Biochemist: The target is a dinitrogenase iron-molybdenum cofactor biosynthesis domain-containing protein from Eubacteriales: MRIAVPSHNGDIYKSCANSRQFMIFEVEDERVVSIEKRYSFIKKPEAVADLLYEYNVSVLICNDIGSRTRKAIRDHHIELIPGVIGEVNDAVIRYLSGERIGVPEYMYTCFNDEN

The starting antibody Fv, numbered sequentially along each chain, is: VH: EVQLQESGPSLVKPSQTLSLTCSVTGDSVTKKSWSWIRKFPGNKLEYMGYITKRGNTYYHPSLKSRISITRDTSKNQYYLQLNSVTTEDTATYYCARGQLDYWGQGTSVTVSS VL: DIVLTQSPATLSVTPGDSVSLSCRASQSVMGFLHWYQQKSHESPRLLIKYAKRLESGIPSRFSGSGSGTDFTLSINSVETEDFGMYFCQQDLGYKLTFGGGTKLEIK

In silico complex, binder last:
Amino acid sequence: MRIAVPSHNGDIYKSCANSRQFMIFEVEDERVVSIEKRYSFIKKPEAVADLLYEYNVSVLICNDIGSRTRKAIRDHHIELIPGVIGEVNDAVIRYLSGERIGVPEYMYTCFNDEN
Amino acid sequence: EVQLQESGPSLVKPSQTLSLTCSVTGDSVTKKSWSWIRKFPGNKLEYMGYITKRGNTYYHPSLKSRISITRDTSKNQYYLQLNSVTTEDTATYYCARGQLDYWGQGTSVTVSS
Amino acid sequence: DIVLTQSPATLSVTPGDSVSLSCRASQSVMGFLHWYQQKSHESPRLLIKYAKRLESGIPSRFSGSGSGTDFTLSINSVETEDFGMYFCQQDLGYKLTFGGGTKLEIK
Repeated sequence: MRIAVPSHNGDIYKSCANSRQFMIFEVEDERVVSIEKRYSFIKKPEAVADLLYEYNVSVLICNDIGSRTRKAIRDHHIELIPGVIGEVNDAVIRYLSGERIGVPEYMYTCFNDEN
Repeated sequence: EVQLQESGPSLVKPSQTLSLTCSVTGDSVTKKSWSWIRKFPGNKLEYMGYITKRGNTYYHPSLKSRISITRDTSKNQYYLQLNSVTTEDTATYYCARGQLDYWGQGTSVTVSS
Repeated sequence: DIVLTQSPATLSVTPGDSVSLSCRASQSVMGFLHWYQQKSHESPRLLIKYAKRLESGIPSRFSGSGSGTDFTLSINSVETEDFGMYFCQQDLGYKLTFGGGTKLEIK
């Protein structure tokens, strides 16, 4: 499976739709087997979901996510974990360890369609 | 409770193939990944390779030409074959669950003429 | 290959001492580093995964720290059952490797 995290300098980027970079973690049997960076030049928030789907991403870990992007992510059946702050690698390790991460309330209080 | 047990010969001649079996109880060889590790005289550990729950295999590059890991789902067992052994392959061999959280007891194998 | 260098090779202590064991990676393994204990005539036992996450059933006197290339296993107040070999292991990617080990022995 593949986990995507919007990233900047190894940290989770504030805004999912405005992120220029995603770190993509390839996971086999709960172990990270490769990590790659993919760059995004997307203008429309919902097109982030199409990009992640094209990369075979099944999980998105992010901080803020706007309503249009959130809907598009769910429509592609990508698992969404919002409201995560800090280092990208730490977030992925915590997720793989079975820790519940993120803040579900961020999905309802965020207006990050403003970028 | 998850248990793993290695079985096979304790003595193998140079140039022969070492064949070991790991019998798994308390878990399924098709639901996890499963590894082979060896410990040389002098307490050095070497990760040899693993087989995934889907049956794909990954081997340490230094062994890739000589190693084979397979499984038999009906017996809930997985296997190590190491071809063309030398005295440098003398070690204690362990099977382990993919995250190395459960290990077998180990089996001592000597390669000698 | 990622080489893991453990130091010291041997550490002689009295029960009740607190100790730190070092593992240094030749390149960053981020947090994908794990610690094992192996006592005489026993199989290796997982102590800590992902540098600092204590495995279930391991006493709280064990702890881990570090990221990237420099990692430490700490034992607060060594008990007689703690003597034996300690190994670090990294699993970033397909090329899993072990360190050379540190022997913890009674002074």

Structural biologist: None of these binders has been made or tested, so every structure and binding effect is a prediction.

Biochemist: Is the effect of heavy-chain Y50L on affinity positive, negative, or null?

Structural biologist: Negative, by prediction. This CDR-H2 tyrosine lies against target R31 and hydrogen-bonds to it. Leucine cannot make that bond, and the mutant has no reliable placement.

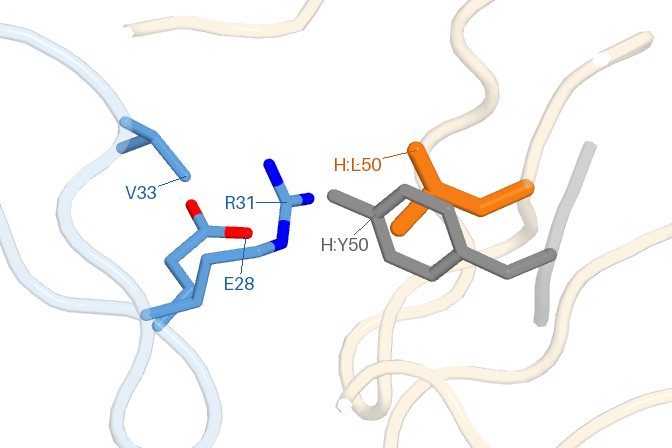
Heavy-chain Y50L near target E28, R31 and V33, with the old side chain gray, the new one orange and the target blue. Here and below, any dashes link polar atoms that lie close in one sampled model; the text counts only contacts that most of the models share.

Biochemist: After light-chain F32L, how well does the antibody bind?

Structural biologist: Probably less well. The CDR-L1 phenylalanine covers target V32 and I93. Leucine may cover that hydrophobic patch poorly, though the mutant's pose is too uncertain to tell.

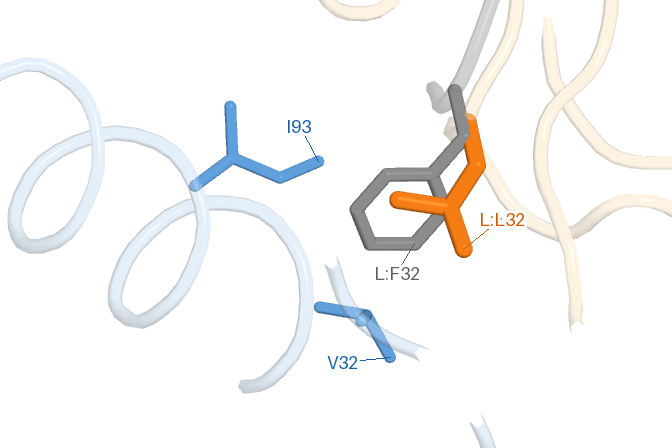
Light-chain F32L with target V32 and I93.

Biochemist: Is light-chain Y94R predicted to improve on the template?

Structural biologist: Yes, and it becomes the new template. Arginine keeps this CDR-L3 position's contact with target V33 and adds a salt bridge to target E28, a likely source of the gain. Among other adjustments, heavy-chain K53 engages target D29.

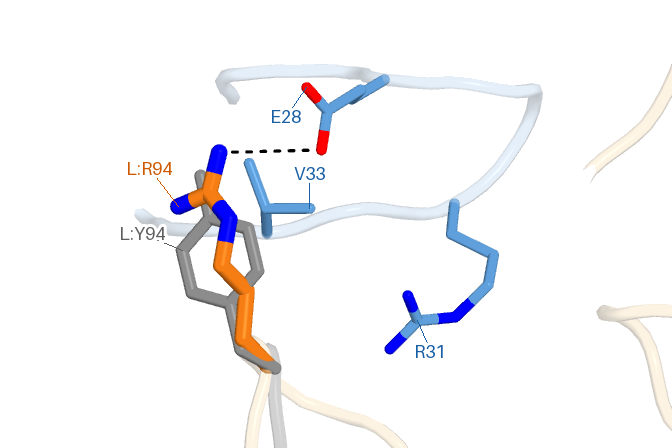
Light-chain Y94R with target E28, R31 and V33.

Biochemist: Which direction does binding move with light-chain M30Y+F32Y?

Structural biologist: Upward in the prediction, so both are carried forward. In CDR-L1, Y30 touches target I35 and N89 as methionine did. Y32 keeps target V32 and I93, and its hydroxyl bonds to target N89. Heavy-chain K53 also gains a salt bridge to target E30. Neither mutation can take sole credit.

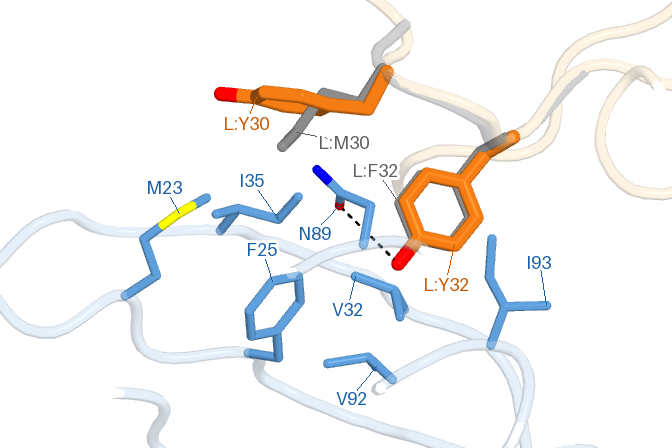
Light-chain M30Y+F32Y with target V32, I35, N89 and I93.

Biochemist: Is heavy-chain G98N neutral for binding?

Structural biologist: No, it is predicted to be detrimental. Either residue at this CDR-H3 position only grazes target R31, but heavy-chain K53 loses its bonds to target D29 and E30. Adding a side chain may disturb the neighboring loops.

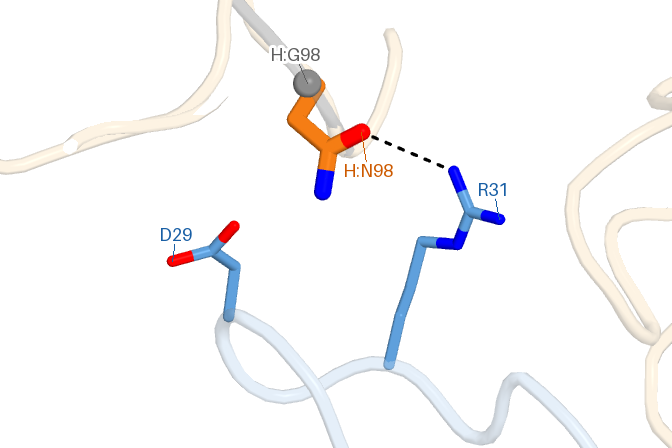
Heavy-chain G98N with target D29 and R31.

Biochemist: What effect does light-chain R94K have?

Structural biologist: A negative one, as computed. Lysine keeps the salt bridge to target E28 but loses target V33, and light-chain Y32 loses its bond to target N89. Charge alone seems insufficient, so R94 stays.

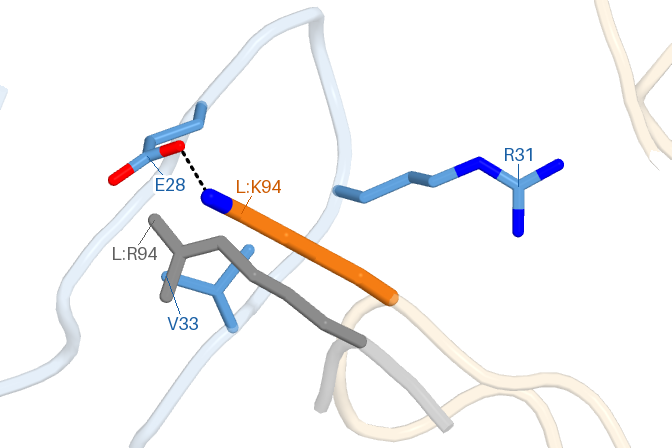
Light-chain R94K with target E28, R31 and V33.

Biochemist: How well does the light-chain Y32H mutant bind?

Structural biologist: Probably about as well as the template, which stays. Histidine gives up target I93 but retains the contact with target V32 and the hydrogen bond to target N89. A smaller polar ring appears adequate.

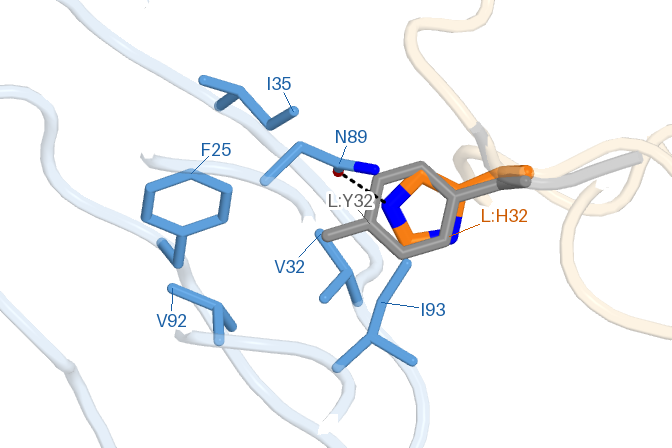
Light-chain Y32H with target V32, N89 and I93.

Biochemist: Would light-chain Y32R be an improvement?

Structural biologist: No, a predicted step backward. Arginine also keeps target V32 and N89 while losing I93, but the pose shifts and heavy-chain contacts with target D29 are lost. A flexible, charged side chain may seat less well here than a ring.

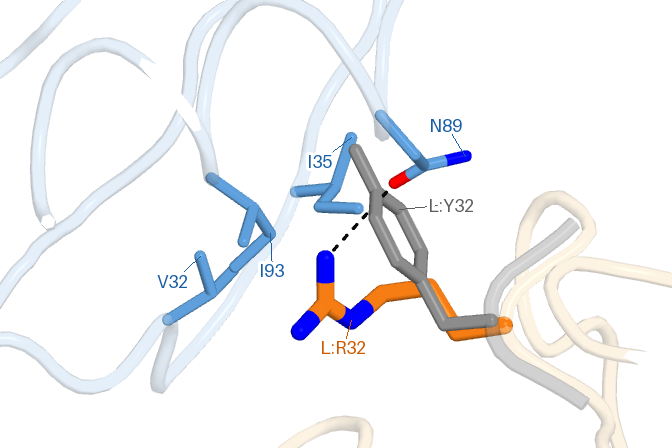
Light-chain Y32R with target V32, I35, N89 and I93, the old binder overlaid on the new pose.

Biochemist: Which way does binding go with heavy-chain G98N + light-chain R53Y?

Structural biologist: Downward, in the model. N98 still only brushes target R31. In CDR-L2, R53 touches target I93 and sits near the like-charged target R94, whereas tyrosine meets target S97 and hydrogen-bonds to target E99. Heavy-chain Y50 loses its bond to target R31. G98N is unfavorable alone, so R53Y need not be responsible.

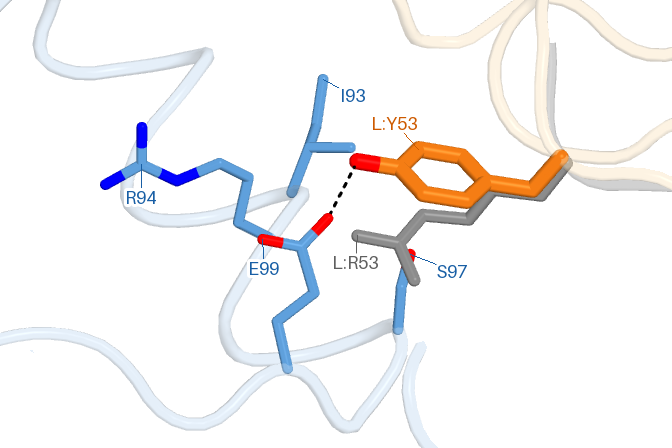
Light-chain R53Y with target I93, R94, S97 and E99, the old binder overlaid on the new pose.

Biochemist: Is light-chain Y30T+Y32W a neutral change?

Structural biologist: No, it is predicted to be strongly detrimental. The tyrosines cover target V32, I35, N89 and I93, while the mutant finds no dependable pose. Threonine may be too short or tryptophan too bulky, but their effects cannot be separated.

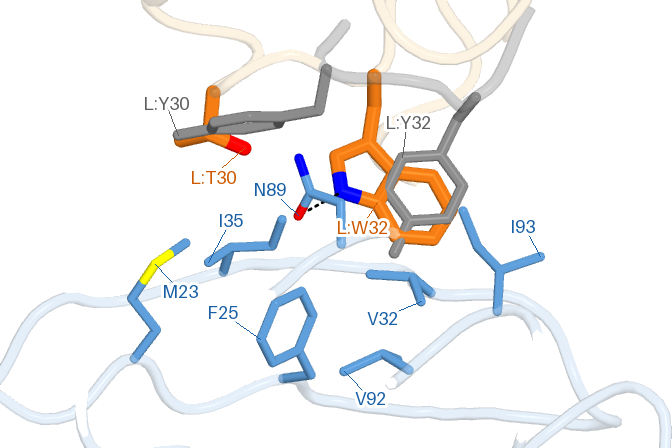
Light-chain Y30T+Y32W with target V32, I35, N89 and I93.

Biochemist: What is the effect of heavy-chain Y50P + light-chain Y30W?

Structural biologist: Strongly negative, by prediction. Tryptophan keeps target I35 and trades target N89 for M23 and K37. Proline loses the bond to target R31 and makes no lasting contact. That fits the Y50L result, though tryptophan may share the blame.

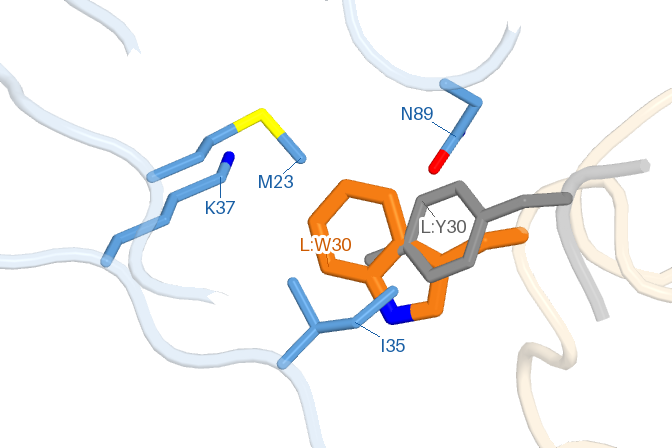
Light-chain Y30W with target M23, I35, K37 and N89.

Biochemist: After light-chain Y32F+D91P, how is binding?

Structural biologist: Probably weaker. Phenylalanine touches target F25, V32, I35 and N89, but loses I93 and the hydrogen bond. In CDR-L3, proline gives up the backbone bond that D91 makes to target R31. Either loss could matter.

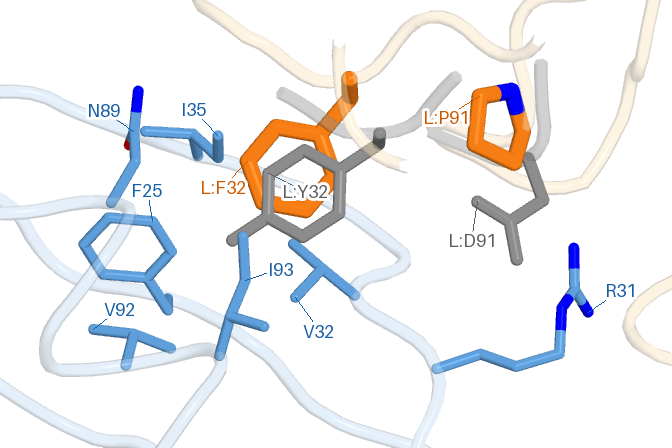
Light-chain Y32F+D91P with target F25, R31, V32, I35 and N89.

Biochemist: Does light-chain G31V improve on the template?

Structural biologist: Yes, it is a predicted improvement and joins the template. This CDR-L1 glycine hardly reaches target I93, whereas valine rests against target N89, and neighboring light-chain Y32 adds packing with target I35 and N89. The snugger fit apparently outweighs a lost backbone bond between light-chain G93 and target V32.

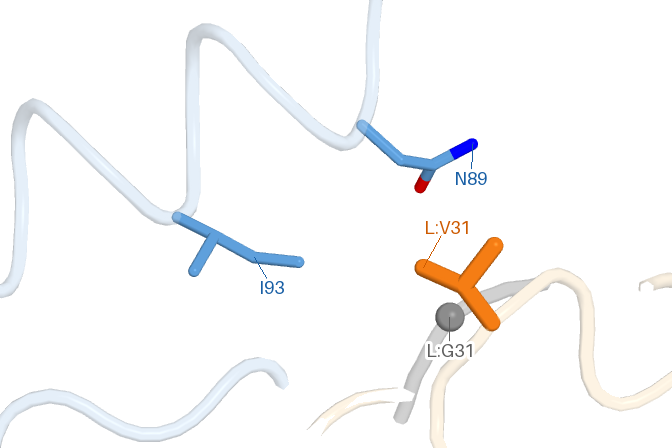
Light-chain G31V with target N89 and I93.

Biochemist: Where does binding move with light-chain Y30E?

Structural biologist: Nowhere; the prediction stays flat and Y30 remains. Glutamate preserves the contact with target I35 and adds a hydrogen bond to target N89, so a ring seems unnecessary here.

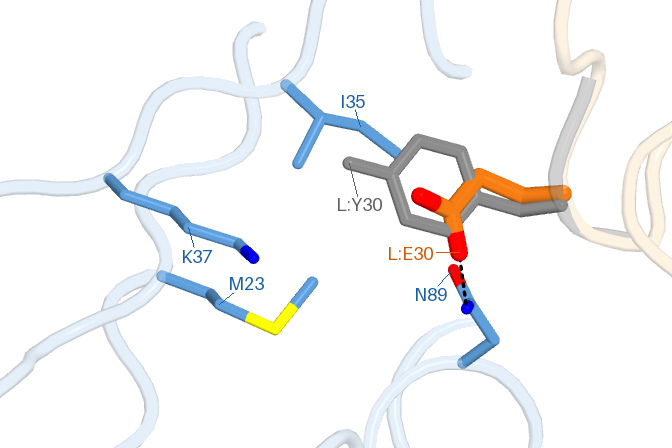
Light-chain Y30E with target I35 and N89.

Biochemist: Is light-chain Y50M neutral?

Structural biologist: No, it is highly detrimental in the model. This CDR-L2 tyrosine leans on target I93. Methionine touches both I93 and N89, yet the pose shifts, breaking bonds from heavy-chain Y50 to target R31 and heavy-chain K53 to target D29. The rigid ring may help fix the antibody's orientation.

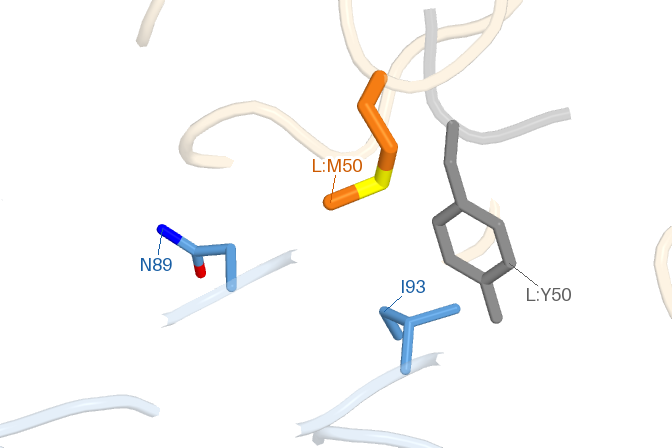
Light-chain Y50M with target N89 and I93.

Biochemist: Is the effect of light-chain V31I+Y32F positive, negative, or null?

Structural biologist: Null, as computed, so the template stands. Isoleucine keeps target N89 and adds I93. Phenylalanine holds target V32, I35 and I93 but loses N89, hydrogen bond included. The changes may offset each other, or that bond may matter little.

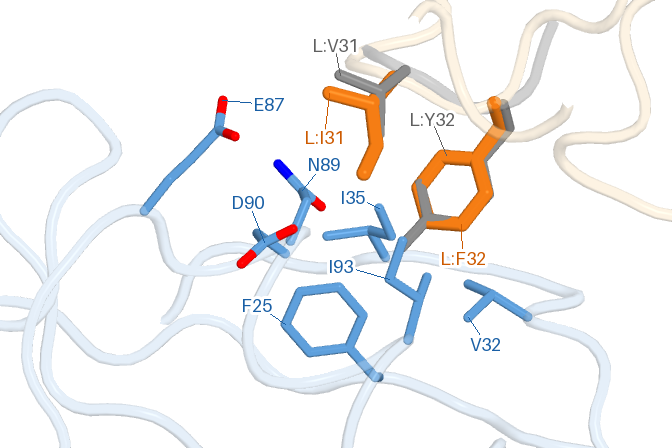
Light-chain V31I+Y32F with target V32, I35, N89 and I93.

Biochemist: After light-chain R53Y alone, how well does it bind?

Structural biologist: Probably about as well as before, so R53 stays. In this template, arginine touches target I93 and forms a salt bridge with target D90. Tyrosine hydrogen-bonds to D90 instead, apparently a fair exchange.

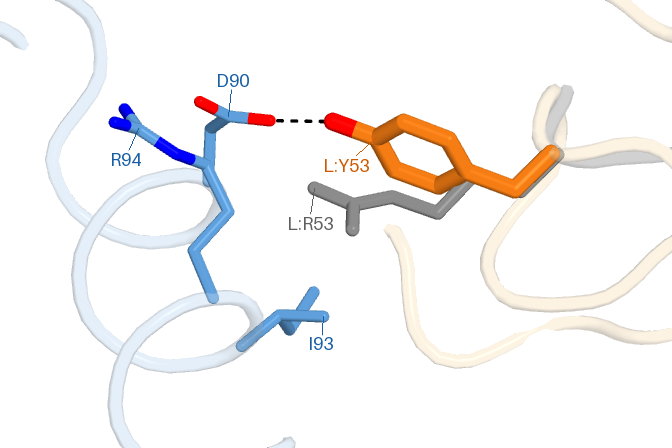
Light-chain R53Y with target D90, I93 and R94.

Biochemist: Which design is best overall?

Structural biologist: The one with light-chain M30Y+G31V+F32Y+Y94R, which has a confidently modelled interface and is predicted to bind far better than the start. Its sequence is: VH: EVQLQESGPSLVKPSQTLSLTCSVTGDSVTKKSWSWIRKFPGNKLEYMGYITKRGNTYYHPSLKSRISITRDTSKNQYYLQLNSVTTEDTATYYCARGQLDYWGQGTSVTVSS VL: DIVLTQSPATLSVTPGDSVSLSCRASQSVYVYLHWYQQKSHESPRLLIKYAKRLESGIPSRFSGSGSGTDFTLSINSVETEDFGMYFCQQDLGRKLTFGGGTKLEIK

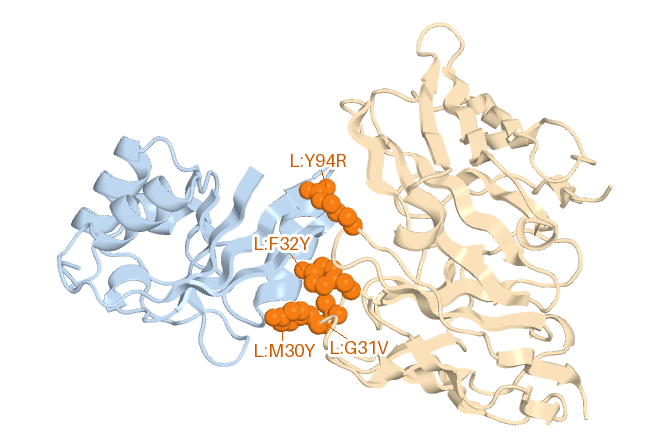
The final complex, with the target pale blue, the binder pale orange and side chains that differ from the start as orange spheres.

Biochemist: What does this target want from a binder?

Structural biologist: Along the target's strand and loop from E28 to V33, the predictions favor arginine at light-chain 94, reaching both E28 and V33, and tyrosine at heavy-chain 50, bonding to R31. The light-chain backbone at 91 and 93 also holds R31, while heavy-chain K53 meets the acidic D29 and E30.

Where target V32 and I35 adjoin the helix bearing N89 and I93, they favor close packing: tyrosine or histidine at light-chain 32, valine over glycine at 31, and tyrosine at 50. Light-chain 30 accepts tyrosine or glutamate, and 53 accepts arginine or tyrosine.

They disfavor leucine or arginine at light-chain 32, lysine at 94 and methionine at 50, along with leucine at heavy-chain 50 and asparagine at 98. The prolines and tryptophans appear only in unfavorable pairs, so their individual costs remain uncertain.